Scientist: The site on this DUF3775 domain-containing protein from Rhodobacterales mixes aromatic and aliphatic side chains with charged groups and polar loops. How does a nanobody cover the greasy parts while satisfying the polar ones?

The target sequence is: MLAISSDKIAEVIILARELDRAENELDGFVNQLTGEEQIALVAVFWIGRGSFDASELAEAQQTAAREATTPTASYLKGSPHLADHLESGMEALGLNPTDAEEDLL

The starting nanobody is: QVQLVESGGGLVQAGGSLRLSCAASGFTLIGRVAHWYRQAPGKEREWVAAILVSRGSTHYADSVKGRFTISRDNAKNTVYLQMNSLKPEDTAVYYCNVVPPVGYSQEGYYWGQGTQVTVSS

In silico complex, binder last:
């Protein structure tokens, strides 16, 4: 079970596509997530980036929990193509990023 | 010392094929994820395909599924993009990219200089 909802991942995607205008909002949103939600968010990103297969979600989350050496918001903001990889990760996990994003607009 | 060098770009008619190469030096691709990206003039850089080099697992953008194939040759420390059924909208500079090992660090992102692909109608 993924600890973070599709709506929350979609919020990060929307903020990340406007990062030059929304950096503080992205920081605040990610920092208010629970530790488990932050771990799940990073796992979705890694799956979308190709570092883990979708069937390896549990391993990706365990790795994120173990390897968290900087704040999650700082890590994600510095990661190229964050929004695209989050969308791809959601799709790989059977979630619909387009529907979740449209619900927030 | 660390280098990614793309090659194989060129001019091709619509419906044609090209094979791009990305040769790595100064580090091994094994254990890394390699990507192809592309950027058309006036557009943002767009992800195309990914390969987990050690296992050969592949992923593709919807716009290229069924037409493009990413592969690797570990002995040559090289990743390839076979592009078939090319369309004018595939015209772009194609970049090879390698991502860091898993972990909370952005160090270890490497980019090539790009190779131009032009598809004429």
């Amino acid at each position: 079970m993924l600890a973070i909802s599709s709506d929350k991942i979609a919020e990060v995607i929307i903020l990340a596509r406007e990062l030059d205008r929304a950096e503080n909002e992205l920081d605040g949103f990610v920092n208010q997530l629970t530790g488990e939600e932050q771990i799940a968010l990073v796992a979705v990103f890694w799956i979308g980036r190709g570092s883990f297969d979708a069937s390896e979600l549990a391993e990706a989350q365990q790795t994120a929990a173990r390897e968290a050496t900087t704040p999650t918001a700082s890590y994600l903001k510095g990661s190229p193509h964050l929004a695209d990889h989050l969308e791809s990760g959601m799709e790989a996990l059977g979630l619909n990023p387009t529907d979740a994003e449209e619900d927030l607009l | 010392q660390v280098q990614l060098v793309e090659s194989g770009g060129g001019l091709v008619q619509a419906g044609g094929s090209l094979r791009l190469s990305c040769a790595a030096s100064g580090f091994t691709l094994i254990g890394r994820v390699a990507h192809w990206y592309r950027q058309a003039p006036g557009k943002e850089r767009e992800w195309v395909a990914a390969i987990l080099v050690s296992r050969g697992s592949t992923h593709y953008a919807d716009s290229v599924k069924g037409r493009f194939t990413i592969s690797r040759d570990n002995a040559k420390n090289t990743v390839y993009l076979q592009m078939n059924s090319l369309k004018p909208e595939d015209t772009a500079v194609y970049y090879c990219n390698v991502v860091p090992p898993v972990g909370y660090s952005q160090e270890g992102y490497y980019w090539g200089q790009g190779t131009q692909v032009t598809v004429s109608s």

Colleague: Bear in mind that every structure and change in binding here is computed, not measured. We number each chain sequentially, without an antibody scheme. At the start, the binder's CDR3 lays Val102 and Tyr104 against the target's helices, Arg55 in CDR2 pairs with target Glu56, and framework residues meet target His81 and His85.

Scientist: Taking that design as the current lead, would V33Y/Y104V bind better or worse?

Colleague: Far worse, by prediction. Binder Val33 in CDR1 rested against target Gly50 and Ser51, while Tyr104 touched target Val42, Trp46, Ala64, Glu67, Ala68, Thr72 and Tyr75. The mutant has no reliable pose. Valine may be too small to replace that ring, or tyrosine too large at 33, but the pair doesn't separate them.

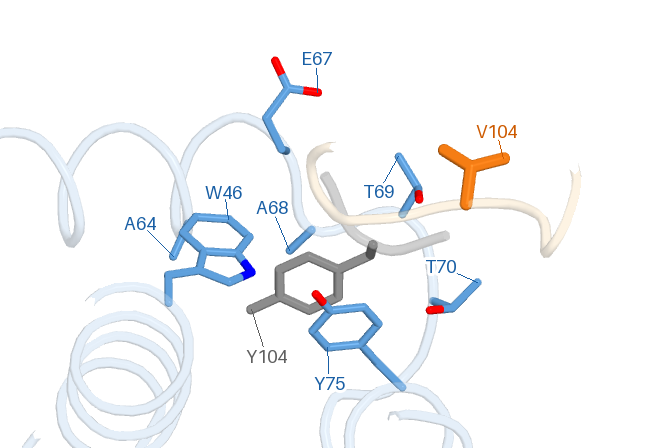
Y104V laid onto the earlier pose near target Trp46, Glu67 and Tyr75, with the old side chain gray, the new one orange and target residues blue. Here and below, any dashes link polar atoms that lie close in one sampled model; the text counts only contacts that most of the models share.

Scientist: Is binding enhanced by R55S?

Colleague: No, it is predicted to diminish. Binder Arg55 formed a salt bridge with target Glu56, and with serine the complex cannot be placed with confidence. Serine presumably lacks the reach and charge to engage that carboxylate.

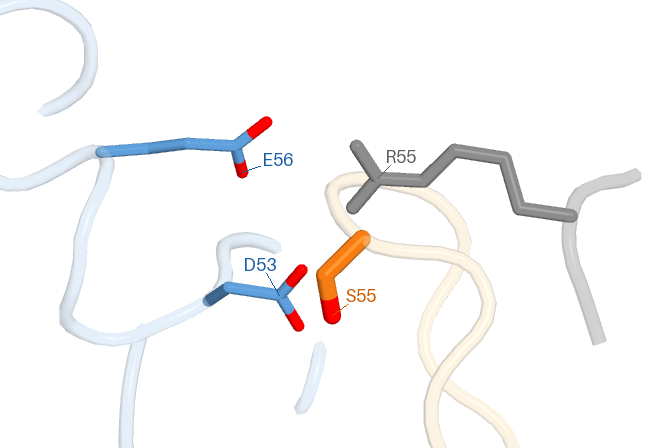
R55S laid onto the earlier pose beside target Asp53 and Glu56.

Scientist: Is Y109N harmful or helpful?

Colleague: Harmful, in the model. Binder Tyr109 in CDR3 hydrogen-bonded to target Arg49 and leaned on Pro80. No dependable pose emerges with asparagine, which can form hydrogen bonds but offers no broad ring to cover a proline.

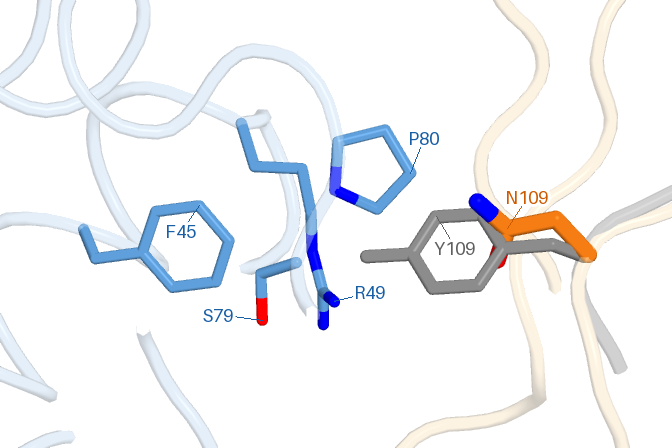
Y109N laid onto the earlier pose near target Arg49, Ser79 and Pro80.

Scientist: Does Q106N push affinity up or down?

Colleague: Up, the prediction says, so it becomes the current lead. Binder Gln106 in CDR3 touched target Tyr75 and Gly78 and hydrogen-bonded to the Tyr75 backbone. Asparagine keeps all that and adds hydrogen bonds to the Gly78 backbone and to Ser79, against which it also rests. The shorter side chain seems to position its amide better where this helix ends.

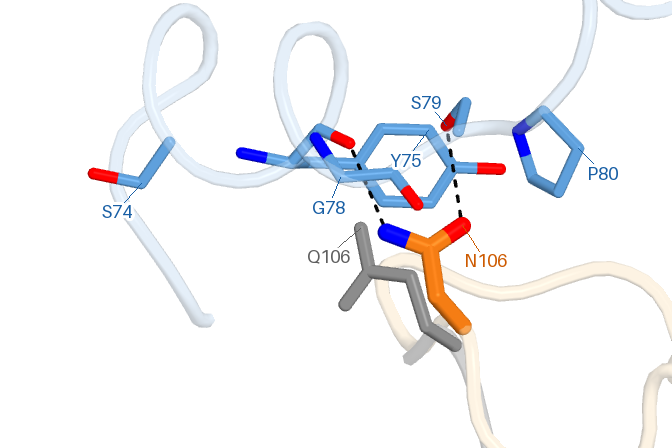
Q106N beside target Tyr75, Gly78 and Ser79.

Scientist: Would R55Y bind better or worse than this lead?

Colleague: Much worse, as computed. The mutant loses the arginine that paired with target Glu56 and has no trustworthy pose. Tyrosine is long and polar at its tip, yet fares badly, as serine did, which suggests that the positive charge matters.

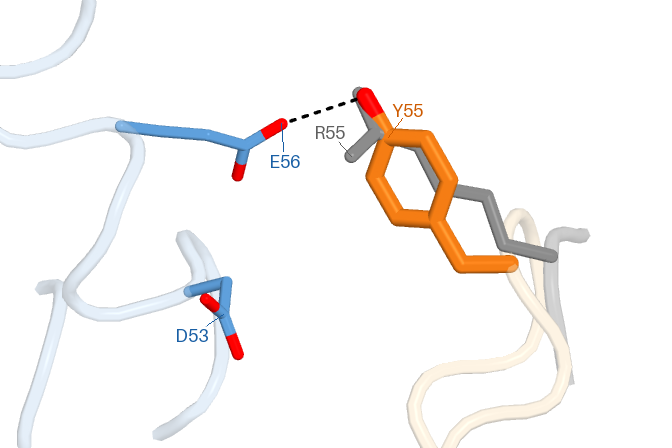
R55Y beside target Asp53 and Glu56.

Scientist: Does Y104P enhance binding?

Colleague: No, predicted binding falls sharply. The binder's ring spanned the patch around target Trp46 and Tyr75, and without it the docking is uncertain. Proline covers little surface and may also distort CDR3.

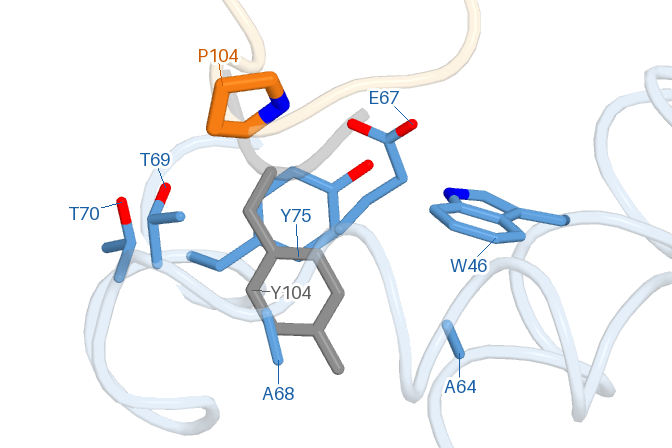
Y104P near target Trp46, Ala64, Glu67 and Tyr75.

Scientist: Does S57T help or harm the complex?

Colleague: Neither; it is modelled as roughly neutral and isn't kept. Serine and threonine at this CDR2 position both just graze target Asp53. Binder Tyr109 loses its hydrogen bond to target Arg49 with no evident cost, hinting that its ring matters more than that bond.

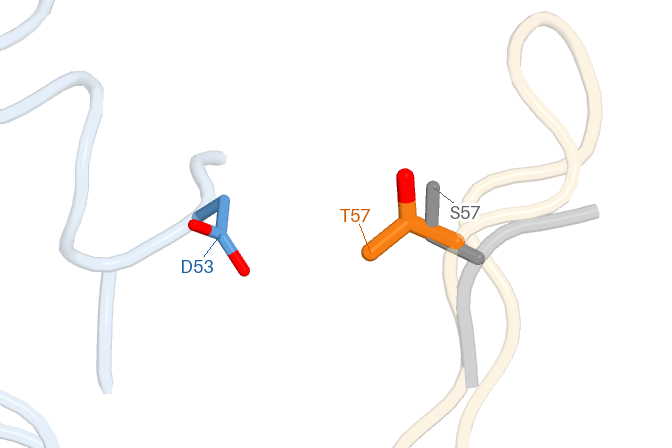
S57T next to target Asp53.

Scientist: Which way does P101R move affinity?

Colleague: Upward, by prediction, and it joins Q106N in the current lead. Binder Pro101 in CDR3 only brushed target Arg49. Arginine lies against target Ser51 and Phe52, hydrogen-bonds to the Ser51 backbone, and uses its own backbone to bond with Arg49 and Ser51. Binder Pro100 and Tyr104 also gain backbone hydrogen bonds, to target Arg49 and Thr70 respectively, though Asn106 eases away from Ser79. Replacing proline frees a backbone NH and probably lets the loop settle closer.

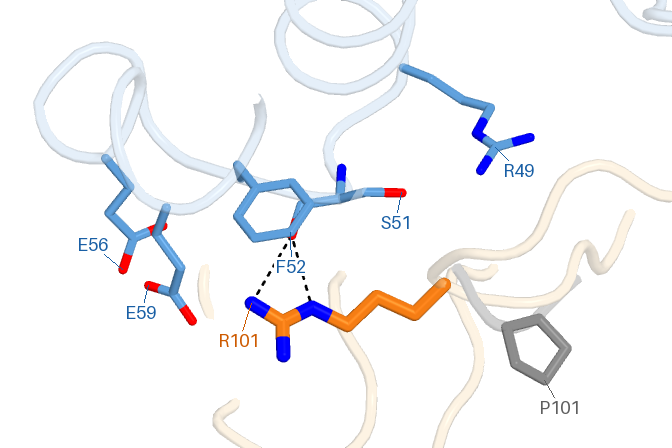
P101R near target Arg49, Ser51 and Phe52.

Scientist: Would Y104E be a better or worse binder?

Colleague: Worse by a wide margin, in the prediction. Tyrosine supplied broad nonpolar contact and the backbone bond to target Thr70, whereas glutamate yields no credible pose. A carboxylate probably suits neither the greasy surface nor the nearby target Glu67.

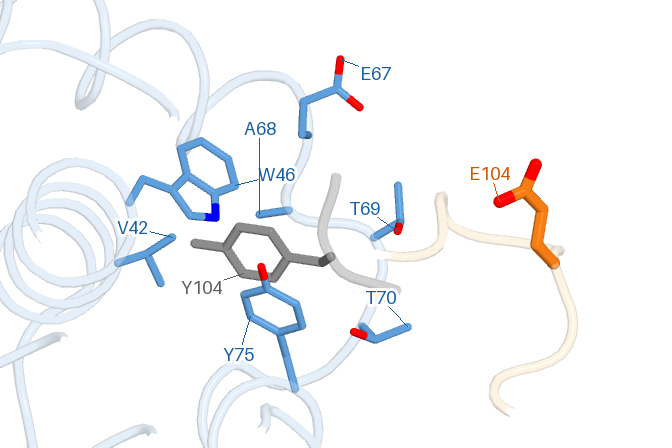
Y104E laid onto the earlier pose near target Val42, Trp46, Glu67 and Tyr75.

Scientist: Is binding enhanced by Y104F?

Colleague: No, predicted binding is essentially unaltered, and tyrosine stays. Phenylalanine touches the same target residues and keeps the backbone bond to Thr70. That points to the ring doing the work, with the hydroxyl dispensable in this design.

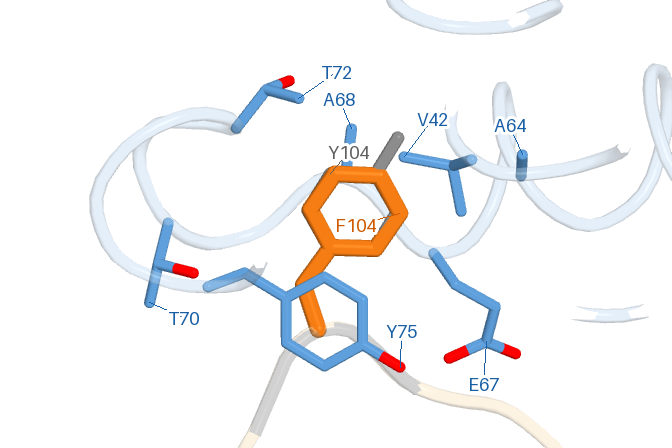
Y104F among target Val42, Ala64, Glu67, Thr72 and Tyr75.

Scientist: Is P100N helpful or harmful?

Colleague: Neither, as modelled, so the lead keeps proline. Both residues at this CDR3 position hydrogen-bond to target Arg49 through the backbone, which may be why the exchange matters so little.

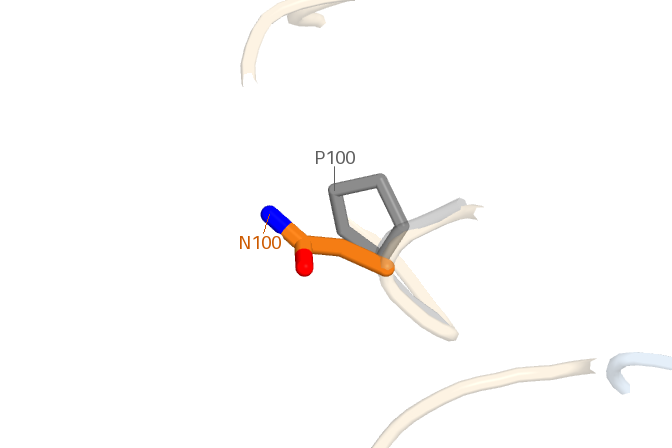
P100N, with no target residue close enough to be drawn.

Scientist: With Arg101 now in place, does Y104P send affinity up or down?

Colleague: Far down, the model says. Proline merely skims target Tyr75, giving up the ring's broad contact and the bond to Thr70. The extra contacts at binder position 101 apparently cannot compensate.

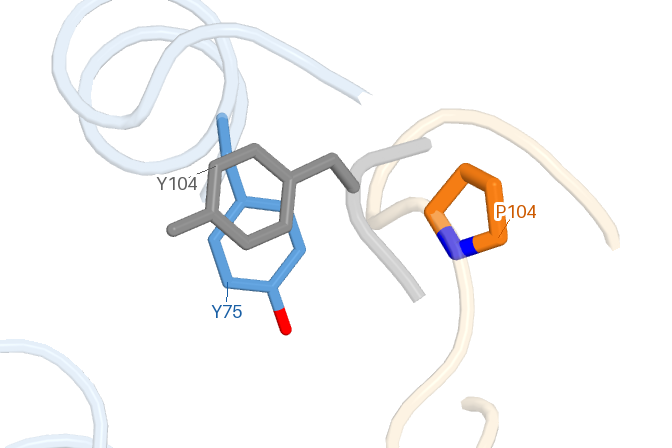
Y104P near target Tyr75, with the old binder laid onto the new pose.

Scientist: Would R101T/V102L bind better or worse?

Colleague: Much worse, by prediction. Threonine keeps none of arginine's steady contacts with the target loop. Binder Val102 nestled against target Trp46, Phe52 and Thr63, but leucine hardly reaches Thr63. Binder Pro100, Gly103 and Tyr109 lose hydrogen bonds too, and new contacts from binder Trp47 to target Ser88 and binder Ser57 to target Asp53 don't make up for it. CDR3 seems to be dislodged, though neither replacement can be blamed alone.

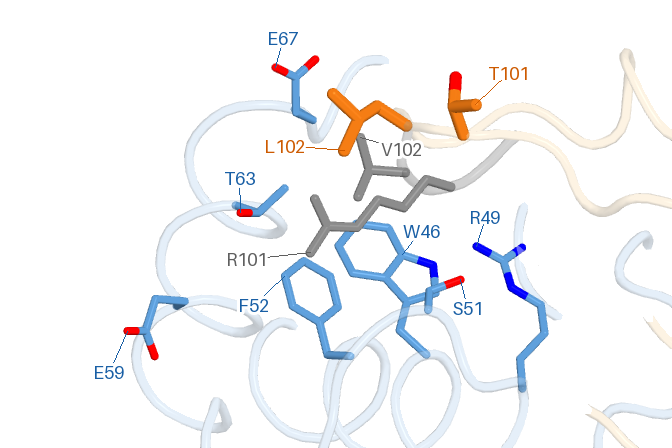
R101T/V102L near target Trp46, Arg49, Ser51, Phe52 and Thr63.

Scientist: Does V102Y/Y104H enhance binding?

Colleague: No, it is expected to weaken it. Tyrosine at binder position 102 keeps valine's contacts and adds target Glu67. Histidine at 104 gains a hydrogen bond to the target's Thr70 backbone but loses Trp46 and Ala64. The smaller, more polar ring may cover this patch less well, although the change at 102 could contribute.

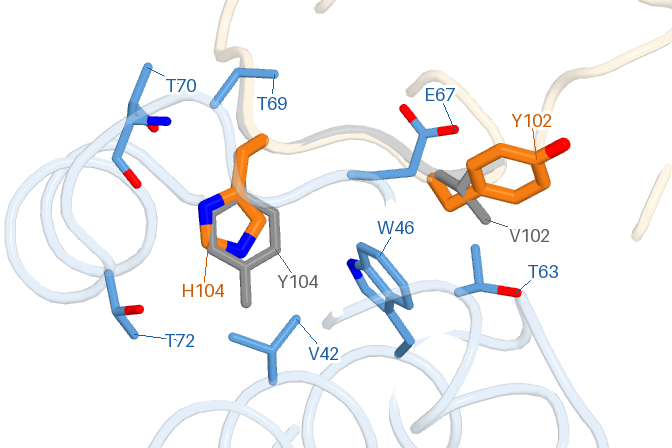
V102Y/Y104H near target Val42, Trp46, Thr63, Glu67 and Thr70.

Scientist: Is H35L/G103R harmful or helpful?

Colleague: Helpful, as computed, and both replacements enter the current lead. Binder His35 in CDR1 lay against target Arg49 and hydrogen-bonded to its backbone, while leucine only brushes Arg49 and His85. Arg103 in CDR3 keeps glycine's backbone bond to target Tyr75. The new contacts arise elsewhere: binder Arg45 hydrogen-bonds to target His81, and Tyr104 touches target Thr70 and bonds to Thr72. A small reseating may explain the gain, but neither replacement can take sole credit.

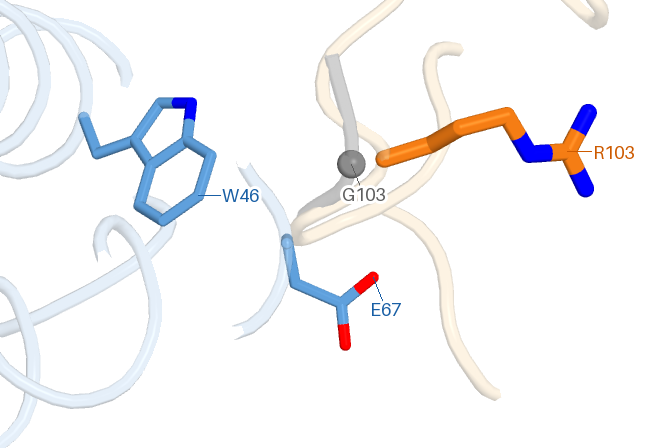
G103R near target Trp46 and Glu67.

Scientist: Does P100L/S105N push affinity up or down?

Colleague: Down, in the prediction. Leucine loses the backbone bond that binder Pro100 made to target Arg49. Nearby in CDR3, Ser105 grazed target Thr70 and Tyr75, and asparagine grazes only Thr70. Binder Arg101 also loses its backbone bonds, and Arg45 its snug contact with target His81, although binder Trp47 gains target His81 and Ser88, and binder Leu52 gains target Ser51. The loop probably shifts, and either replacement could be responsible.

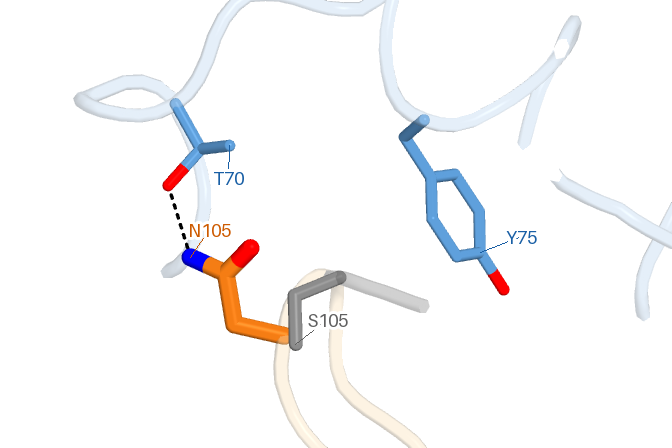
S105N near target Thr70 and Tyr75.

Scientist: Would L35S bind better or worse?

Colleague: Worse, by prediction, so leucine stays. It touched target Arg49 and His85 only lightly, and serine makes no steady contact. Such faint contacts don't readily explain the drop; leucine's bulk may help support the binder's own loops.

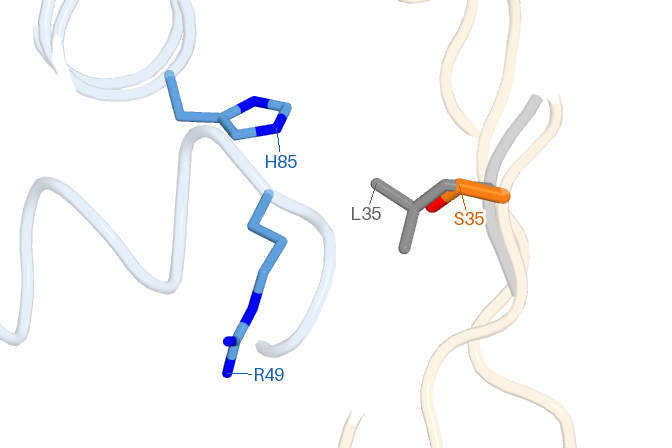
L35S near target Arg49 and His85.

Scientist: Which design comes out best overall?

Colleague: The one carrying H35L/P101R/G103R/Q106N. It is predicted to bind far better than the start, with a confidently modelled interface.

Its sequence is: QVQLVESGGGLVQAGGSLRLSCAASGFTLIGRVALWYRQAPGKEREWVAAILVSRGSTHYADSVKGRFTISRDNAKNTVYLQMNSLKPEDTAVYYCNVVPRVRYSNEGYYWGQGTQVTVSS

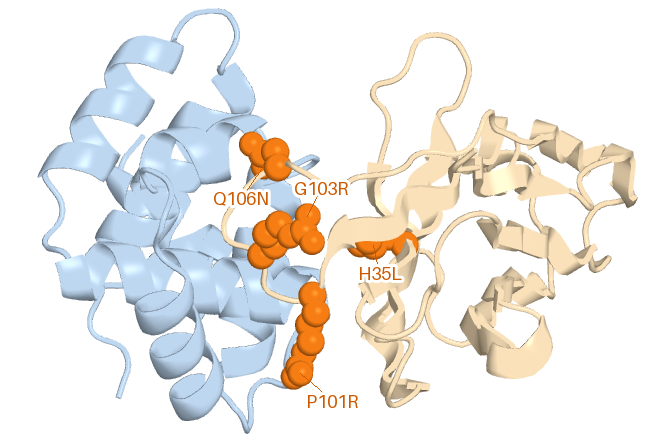
The whole final complex, with the target pale blue, the binder pale orange and side chains that differ from the start as orange spheres.

Scientist: So what does this target want from a binder?

Colleague: The predictions favor a large aromatic ring at binder position 104, tyrosine or phenylalanine, over the patch around target Trp46 and Tyr75, with Val102 alongside. They favor Arg101 against target Ser51 and Phe52, a short amide at 106 for the backbone of target Tyr75 and Gly78, a positive charge at 55 for target Glu56, and the Tyr109 ring on target Pro80. Leu35 and Arg103 are favored as a pair. Framework Tyr37, Arg45 and Trp47 hold target His81 and His85 in the model, though none is varied here.

There is some latitude for threonine at binder position 57 or asparagine at 100. The predictions argue against proline or glutamate at 104, neutral replacements at 55, asparagine at 109, serine at 35, and changes that pull the CDR3 backbone away from target Arg49 and Ser51.